# Editing a nanobody against a DUF2283 protein

The target was a DUF2283 domain-containing protein from Gammaproteobacteria, possibly one domain of a longer chain.

Target sequence: MKKHAVERQFRVFYRDYANNVAISSAQPEALAAGRLAPLAERLLTERDNFLGIVDTEDTILQCYLDDDGNSVALELVFPEAHGCLRQRVPRSQALALLDDLPDTFDANLLHGAQYID

Starting nanobody: QVQLQESGGGLVQAGGSLRLSCAASGTILSDNVTGWYRQAPGKEREFVATIWNDGSTKYADSVKGRFTISRDNAKNTVYLQMNSLKPEDTAVYYCAVLVYEDRARFYWGQGTQVTVSS

Modelled complex:
Amino acid sequence: MKKHAVERQFRVFYRDYANNVAISSAQPEALAAGRLAPLAERLLTERDNFLGIVDTEDTILQCYLDDDGNSVALELVFPEAHGCLRQRVPRSQALALLDDLPDTFDANLLHGAQYID
Amino acid sequence: QVQLQESGGGLVQAGGSLRLSCAASGTILSDNVTGWYRQAPGKEREFVATIWNDGSTKYADSVKGRFTISRDNAKNTVYLQMNSLKPEDTAVYYCAVLVYEDRARFYWGQGTQVTVSS
């Protein structure tokens, strides 16, 4: 194991209603990439909870449980666009994606996503 | 509920200046990501500028050096100072905020018209 290796970090904002925790998008937290999926796994147990992840280009990937409580909505928000891309996937697929995110997000991250504004 | 109201648009000669305002209620702009977007006739809405809580800003290449986004937290208002205006800046300008209440989403204002004549 290399000494001084730095794990990639993302900025996150989220709400955990069950535990009354809020990390505002106004002051997002730095979080190691390896901590994203465990955090999402905890958060995606309540319909009102959500997780927002900000890449190095200020693009946002956000996720929350769909109304059926089983599917996860994944949304890409581009600061340079007037809307976002949304895809609904099984919970396990959402967690797998979060466990292997690229440094920057683009439309290819969510193949088959629907454009919404 | 979140509401955004733009103002400050109008007709201006090329080379002139305008300052747009976006006043918010139902949310605190300094806690969120706020931006300006514009839509010219027959074109898709496009990004202009954003401001984050830490004051960091980002601009579209087409407006860099001419436009400045700023925020007055006491008035819960975001501004877009537009200098050296060109006819191609003609568009409806919208402000928007990304809010994380129940679900993270954009909220949009109704827009304000900016027309730059040659």

Residues are numbered sequentially along each chain, without an antibody numbering scheme. All structures and changes in binding were computed, and none was measured.

The starting binder met the target with both framework and CDRs. Its framework residues Tyr37, Arg45, Phe47 and Trp108 lay along the target loop from Pro79 to His82. In CDR2, Trp52 rested on target Asp58, Asn53 hydrogen-bonded to the backbone of target Ala26, and Lys58 formed a salt bridge with target Glu80. CDR3 reached across the target's strands, contacting Phe13, Gln62, Tyr64 and Val77, as well as Ser25 in a loop. Each mutant was made from, and compared with, the best design up to that point, called the parent.

1. The edit Leu98Ala shortened a CDR3 side chain that only grazed target Ile60. The mutant was predicted to associate less readily than the parent. It could not be placed on the target with confidence. So light a contact hardly explained the loss, although the leucine may have helped to shape CDR3.

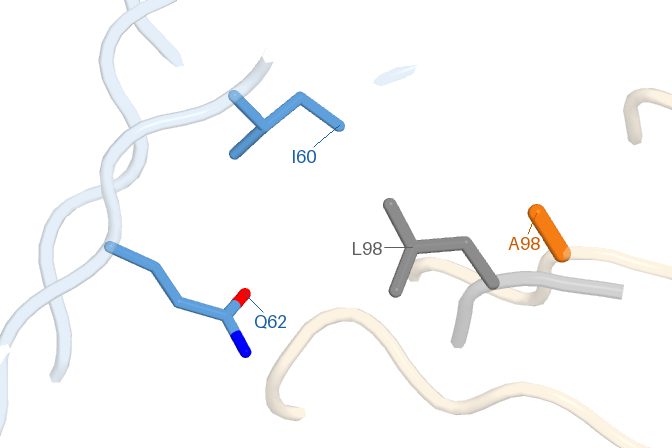
Leu98Ala is shown with target Ile60 and Gln62, with the old side chain gray, the new one orange and target residues blue. Throughout, dashed lines are the polar contacts of just the one model drawn; a bond that most other predictions lack is treated as absent in the text.

2. Leu98Glu put an acidic side chain in place of the same leucine, at the edge of target Ile60. This was likely a setback. Again no reliable pose emerged. A carboxylate is costly to shield from water, but since alanine had also fared worse, removing the leucine may have mattered as much as adding charge.

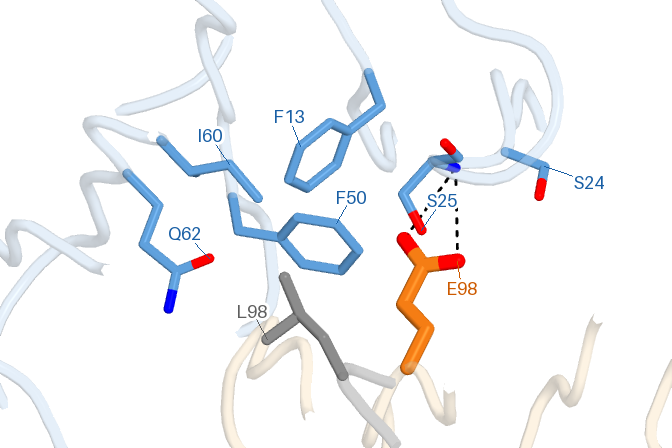
Leu98Glu is shown with target Phe13, Ser24, Ser25, Phe50, Ile60 and Gln62.

3. Phe106Gly removed the CDR3 ring that lay against target Val77. The edit was expected to lower affinity, and it left the binding arrangement uncertain. Glycine offers no side chain to cover a hydrophobic strand residue and makes a loop more flexible, and either effect could have contributed.

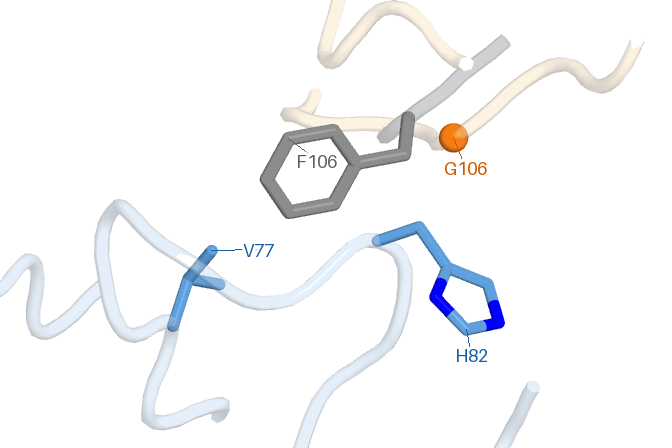
Phe106Gly is shown with target Val77 and His82.

4. Trp52His exchanged the CDR2 indole resting on target Asp58 for a smaller, polar ring. The mutant was predicted to bind more readily and became the parent. In a shifted pose, His52 hydrogen-bonded to target Asp58 and Glu80 and packed against Asp58 and Pro79. Binder Val33 also reached those last two residues, while binder Thr50 gained a hydrogen bond to target Glu80. The smaller ring probably let this face of the nanobody settle closer.

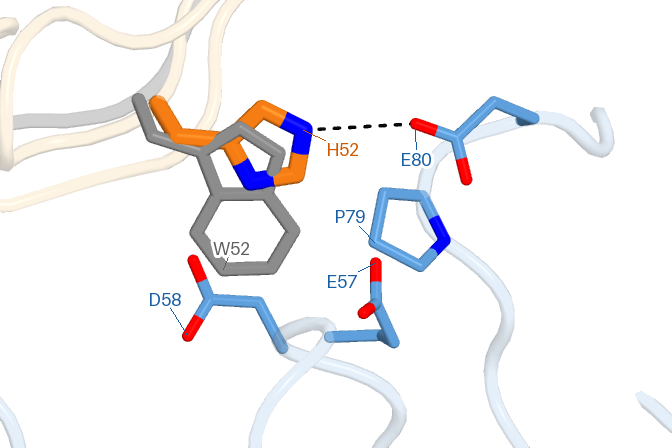
Trp52His is shown with target Glu57, Asp58, Pro79 and Glu80, with the old binder laid onto the new pose.

5. Asp102Asn neutralized a CDR3 residue that leaned on target Phe50. It was likely a step backward, and the parent was kept. Asn102 still touched Phe50, but the backbone of binder Glu101 lost its hydrogen bond to target Ser25. A small displacement of CDR3 may have been responsible.

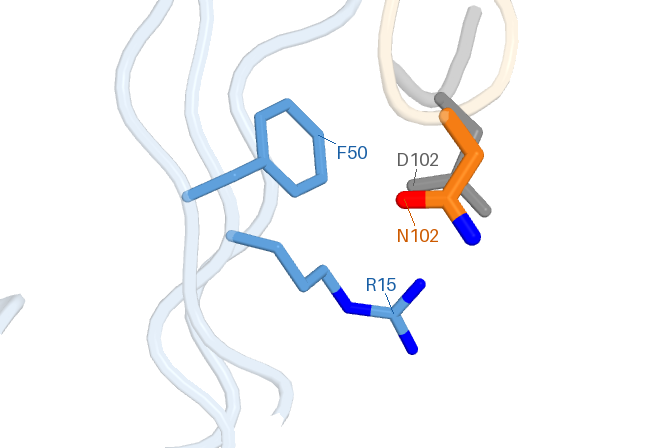
Asp102Asn is shown with target Arg15 and Phe50.

6. Three CDR3 edits were combined: Leu98Ala, Asp102Asn and Ala104Val. In the parent, Leu98 packed against target Val77 and Pro79, Asp102 against Phe50, and Ala104 against Ile60, with its backbone bonded to Gln62. Together the edits were expected to raise affinity, and all three were carried forward.

The pose moved again. Ala98 only brushed target Ala81 and His82, Asn102 kept the Phe50 contact and added a backbone hydrogen bond to target Ser25, and Val104 retained the bond to target Gln62. Binder Val33 left target Asp58 and Pro79 to bond with His82 through its backbone. Binder Tyr37 traded its bond to the target's Pro79 backbone for bonds to the Glu80 backbone and His82. Two of these edits had fared worse singly, but Ala104Val was never tested alone, so the gain could be credited only to the combination.

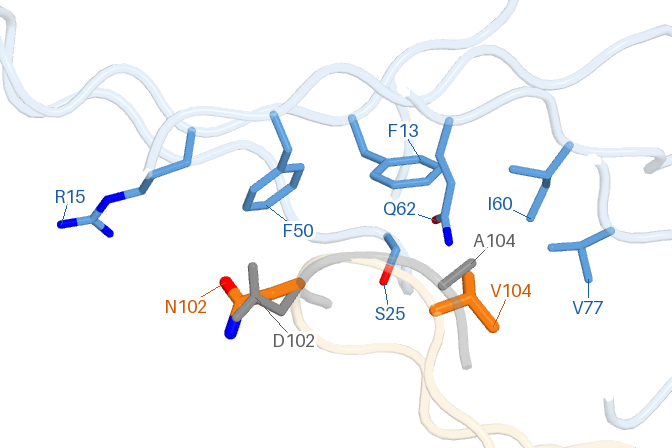
Ala104Val and Asp102Asn are shown with target Phe13, Arg15, Ser25, Phe50, Ile60, Gln62 and Val77.

7. Tyr100Gln replaced the CDR3 ring lying across target Ser25 and Ala26. The mutant was predicted to associate far less readily than the parent, and no dependable complex was obtained. A flexible amide probably could not replace the broad, rigid surface that tyrosine presented to this loop.

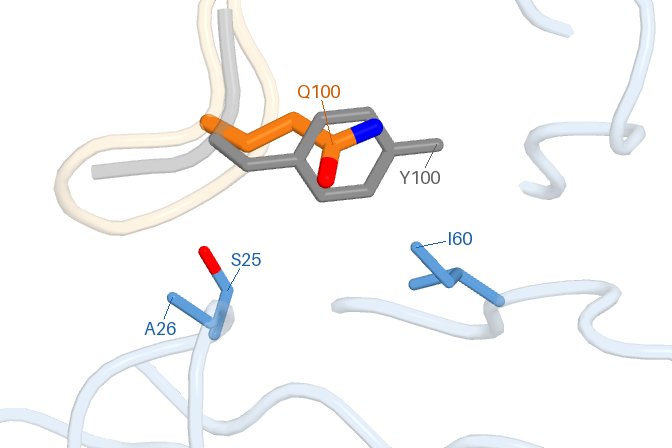
Tyr100Gln is shown with target Ser25, Ala26 and Ile60.

8. Ala96Glu altered the base of CDR3, where alanine packed against target His82 and hydrogen-bonded to it through the backbone. This was likely a large setback. The mutant had no well-defined pose. Although glutamate can pair with histidine, so close an approach probably left no room for a longer, charged side chain.

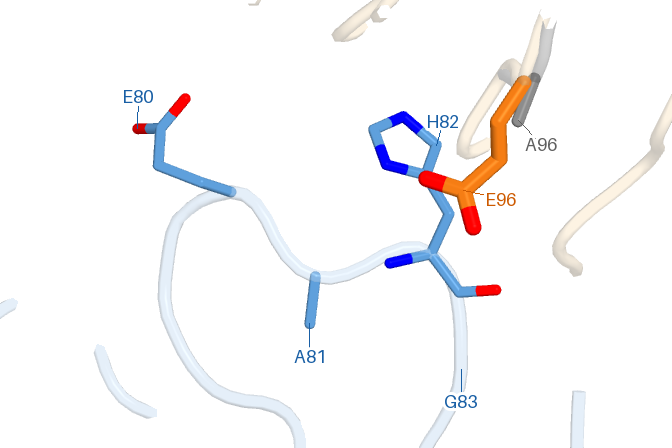
Ala96Glu is shown with target Glu80, Ala81, His82 and Gly83, with the mutant laid onto the parent's pose.

9. His52Phe made a nonpolar ring of the CDR2 residue that now touched and hydrogen-bonded to target Glu80. The edit was expected to raise affinity, and this mutant became the parent. Phe52 packed against target Pro79 and Glu80. The backbone of binder Gly35 gained a hydrogen bond to target His82, binder Tyr37 gained one to the His82 backbone, and binder Thr50 switched from the side chain of target Glu80 to its backbone. Aromatic rings pack well on proline, and the fit of a single ring apparently mattered more here than histidine's hydrogen bond.

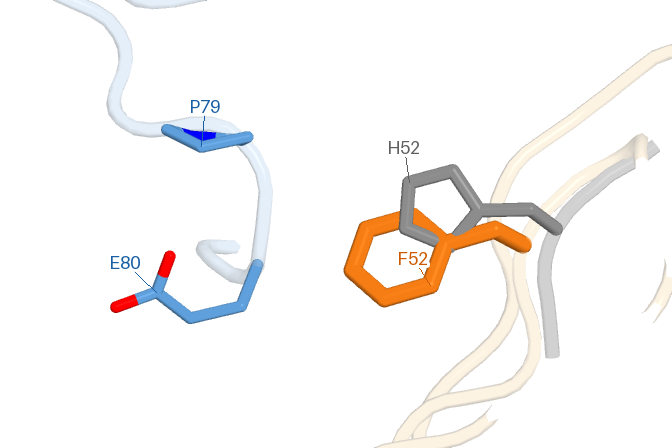
His52Phe is shown with target Pro79 and Glu80.

10. Val33Ala trimmed a CDR1 residue whose backbone hydrogen-bonded to target His82. Association was predicted to be much weaker than for the parent. Ala33 kept that bond, but binder Thr50 lost its bond to the target's Glu80 backbone. The contacts did not account well for so large an effect, though the branched valine may have braced neighboring binder residues.

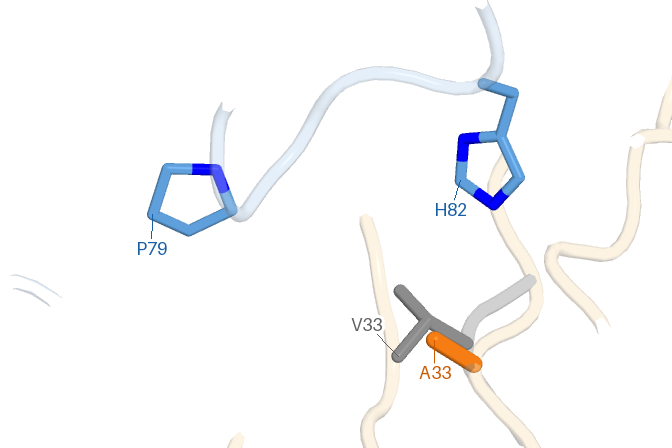
Val33Ala is shown with target Pro79 and His82.

11. Asn102His introduced a ring at the CDR3 position that touched target Phe50 and bonded through its backbone to target Ser25. The edit was likely a wash, so asparagine stayed. His102 preserved both contacts, while binder Lys58 ceased to pack against target Glu80. The tolerance was plausible, since a backbone bond requires no particular side chain.

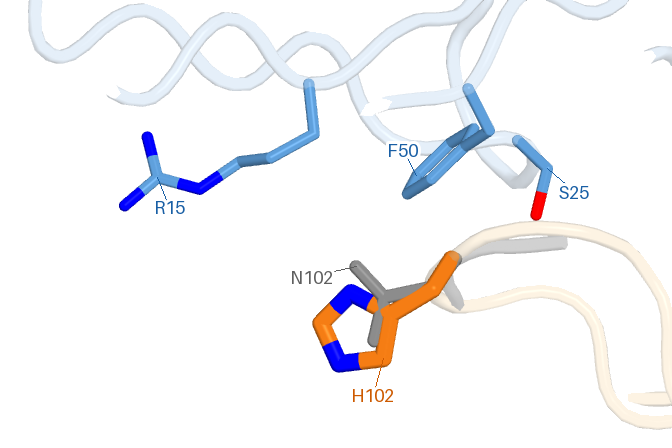
Asn102His is shown with target Arg15, Ser25 and Phe50.

12. Tyr100Phe, Arg103Gly and Phe106Arg were made together in CDR3. On the target, Tyr100 had covered Ser25, Ala26 and Ile60, Arg103 had lain against Phe50 and Tyr64, and Phe106 had contacted Val77, His82, Gly83 and Cys84. The set was expected to lower affinity sharply, and the mutant could not be positioned reliably. It removed a hydroxyl, deleted a long packing side chain and put charge on a largely nonpolar patch, but the share of each was unknown.

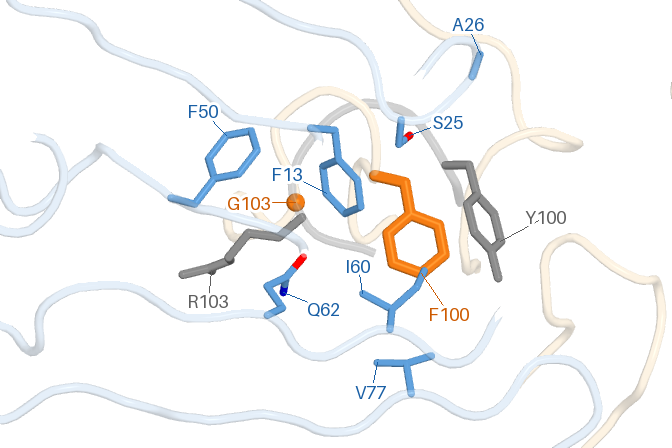
Tyr100Phe and Arg103Gly are shown with target Phe13, Ser25, Ala26, Phe50, Ile60, Gln62 and Val77.

13. Gly35Pro changed a CDR1 residue whose backbone hydrogen-bonded to target His82. The mutant was predicted to bind far less readily. Pro35 packed against target Ala81, binder Tyr37 gained packing and a hydrogen bond there, and binder Phe47 touched target Glu80. However, the bonds from binder Gly35, Val33 and Tyr37 to target His82 were lost, along with that from binder Thr50 to the target's Glu80 backbone. Proline adds bulk and lacks an amide hydrogen, so it probably dislodged His82 from its network.

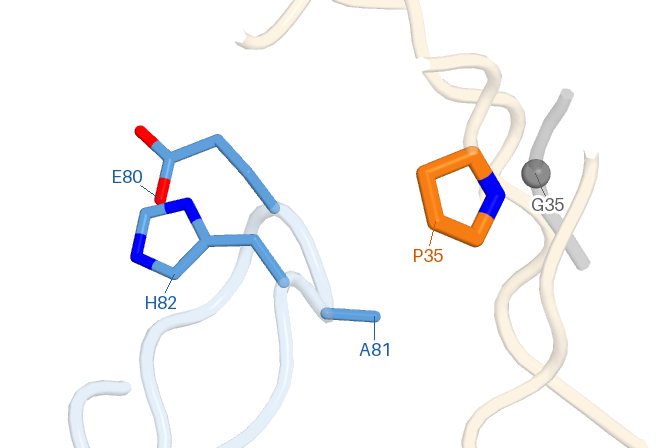
Gly35Pro is shown with target Glu80, Ala81 and His82.

14. Gly35Leu placed a branched hydrophobic side chain on the same glycine beside target His82. This was likely a major setback, and it yielded no trustworthy pose. Leucine retains the amide hydrogen that proline lacks, so the two results together pointed to crowding. The target loop seemed to need the space that glycine left open.

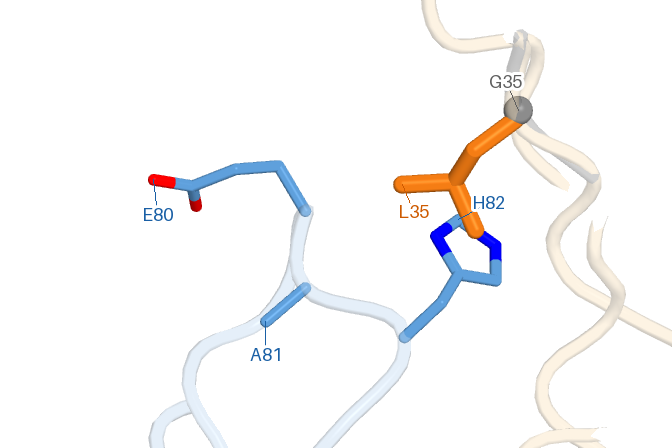
Gly35Leu is shown with target Glu80, Ala81 and His82, with the mutant laid onto the parent's pose.

15. Tyr100Gln was tried again, now in the parent carrying Phe52, where the tyrosine contacted target Ile60 as well as Ser25 and Ala26. The edit was expected to reduce affinity greatly. Once more the placement was uncertain. The same result in two parents strengthened the inference that this site needed the packing of a ring.

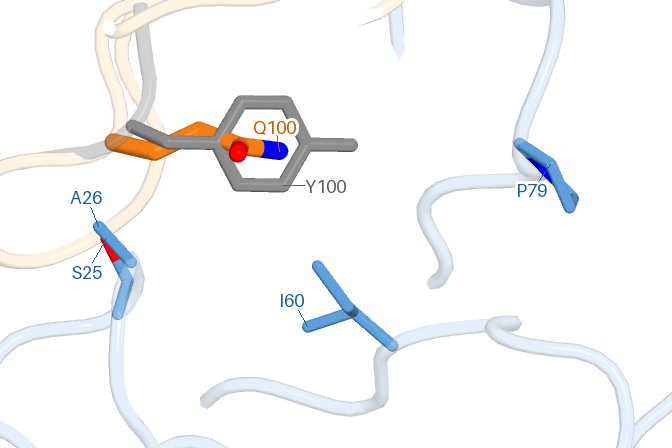
Tyr100Gln is shown with target Ser25, Ala26, Ile60 and Pro79.

16. Phe52Trp restored the original CDR2 residue in place of the ring lying on target Pro79 and Glu80. The mutant was predicted to associate much less readily than the parent. Trp52 touched the same two residues, but three hydrogen bonds disappeared: from binder Gly35 to target His82, and from binder Tyr37 and Thr50 to the target backbone at His82 and Glu80, respectively. The larger indole probably held the loop away, consistent with the earlier gain from histidine.

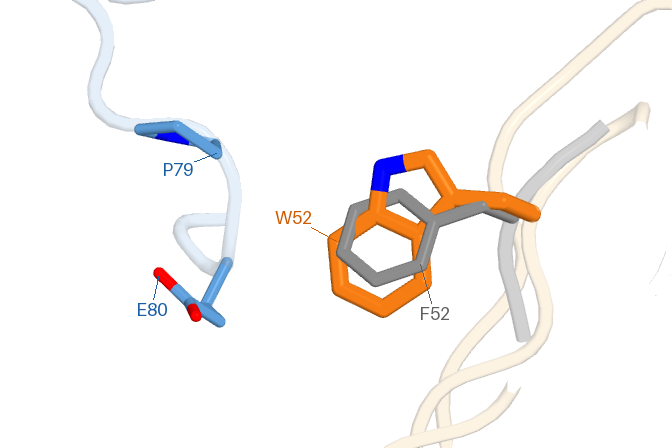
Phe52Trp is shown with target Pro79 and Glu80.

17. Lys58His in CDR2 was combined with Tyr100Phe and Phe106Lys in CDR3. Binder Lys58 had packed against target Glu80 and formed a salt bridge with it. Tyr100 had covered target Ser25, Ala26 and Ile60, and Phe106 target Val77 and His82 to Cys84. The combination was likely a severe setback, with no convincing pose. Losing the ion pair and putting charge near Val77 were both plausible causes, but neither was isolated, nor was the loss of the tyrosine hydroxyl.

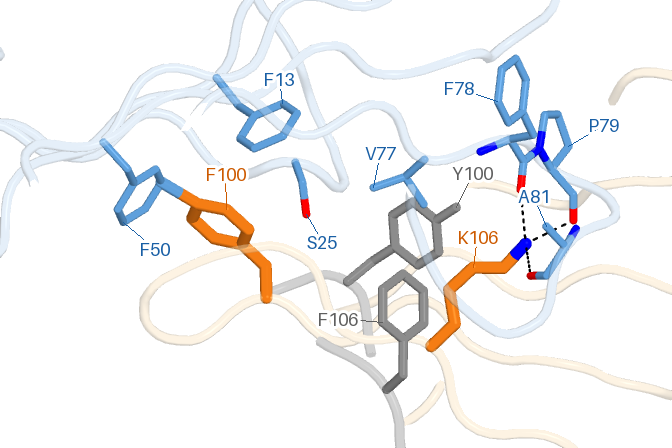
Phe106Lys and Tyr100Phe are shown with target Phe13, Ser25, Phe50, Val77, Phe78, Pro79 and Ala81.

The best design overall was mutant 9, which differed from the start by Trp52Phe, Leu98Ala, Asp102Asn and Ala104Val. It was predicted to bind far better than the starting nanobody, and its interface was modelled with confidence.

Final nanobody: QVQLQESGGGLVQAGGSLRLSCAASGTILSDNVTGWYRQAPGKEREFVATIFNDGSTKYADSVKGRFTISRDNAKNTVYLQMNSLKPEDTAVYYCAVAVYENRVRFYWGQGTQVTVSS

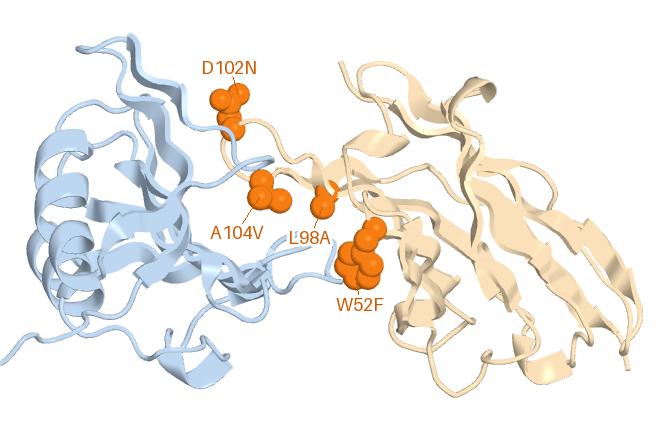
The final complex is shown with the target pale blue, the binder pale orange and the side chains that differ from the start as orange spheres.

The predictions favored, above all, a close fit around the target loop from Pro79 to Gly83. Target His82 was held by the backbones of binder Val33, Gly35 and Ala96 and the side chains of Tyr37 and Trp108, while binder Thr50 and Lys58 engaged target Glu80. This arrangement did best with glycine at binder position 35, alanine at 96, valine at 33 and a single ring, preferably phenylalanine, at 52. Added bulk at 35 or 96, trimming at 33 and tryptophan at 52 were all disfavored.

In CDR3, the predictions favored tyrosine at 100 over target Ser25, Ala26 and Ile60, and phenylalanine at 106 against target Val77. Glutamine at 100 and glycine at 106 were disfavored, as were both combinations that put a positive charge at 106. Binder Arg103 covered target Phe50 and Tyr64, though its contribution was never isolated, and position 102 accepted asparagine or histidine. Ala98 and Val104 were favored only as part of a set with Asn102, so they are best kept together.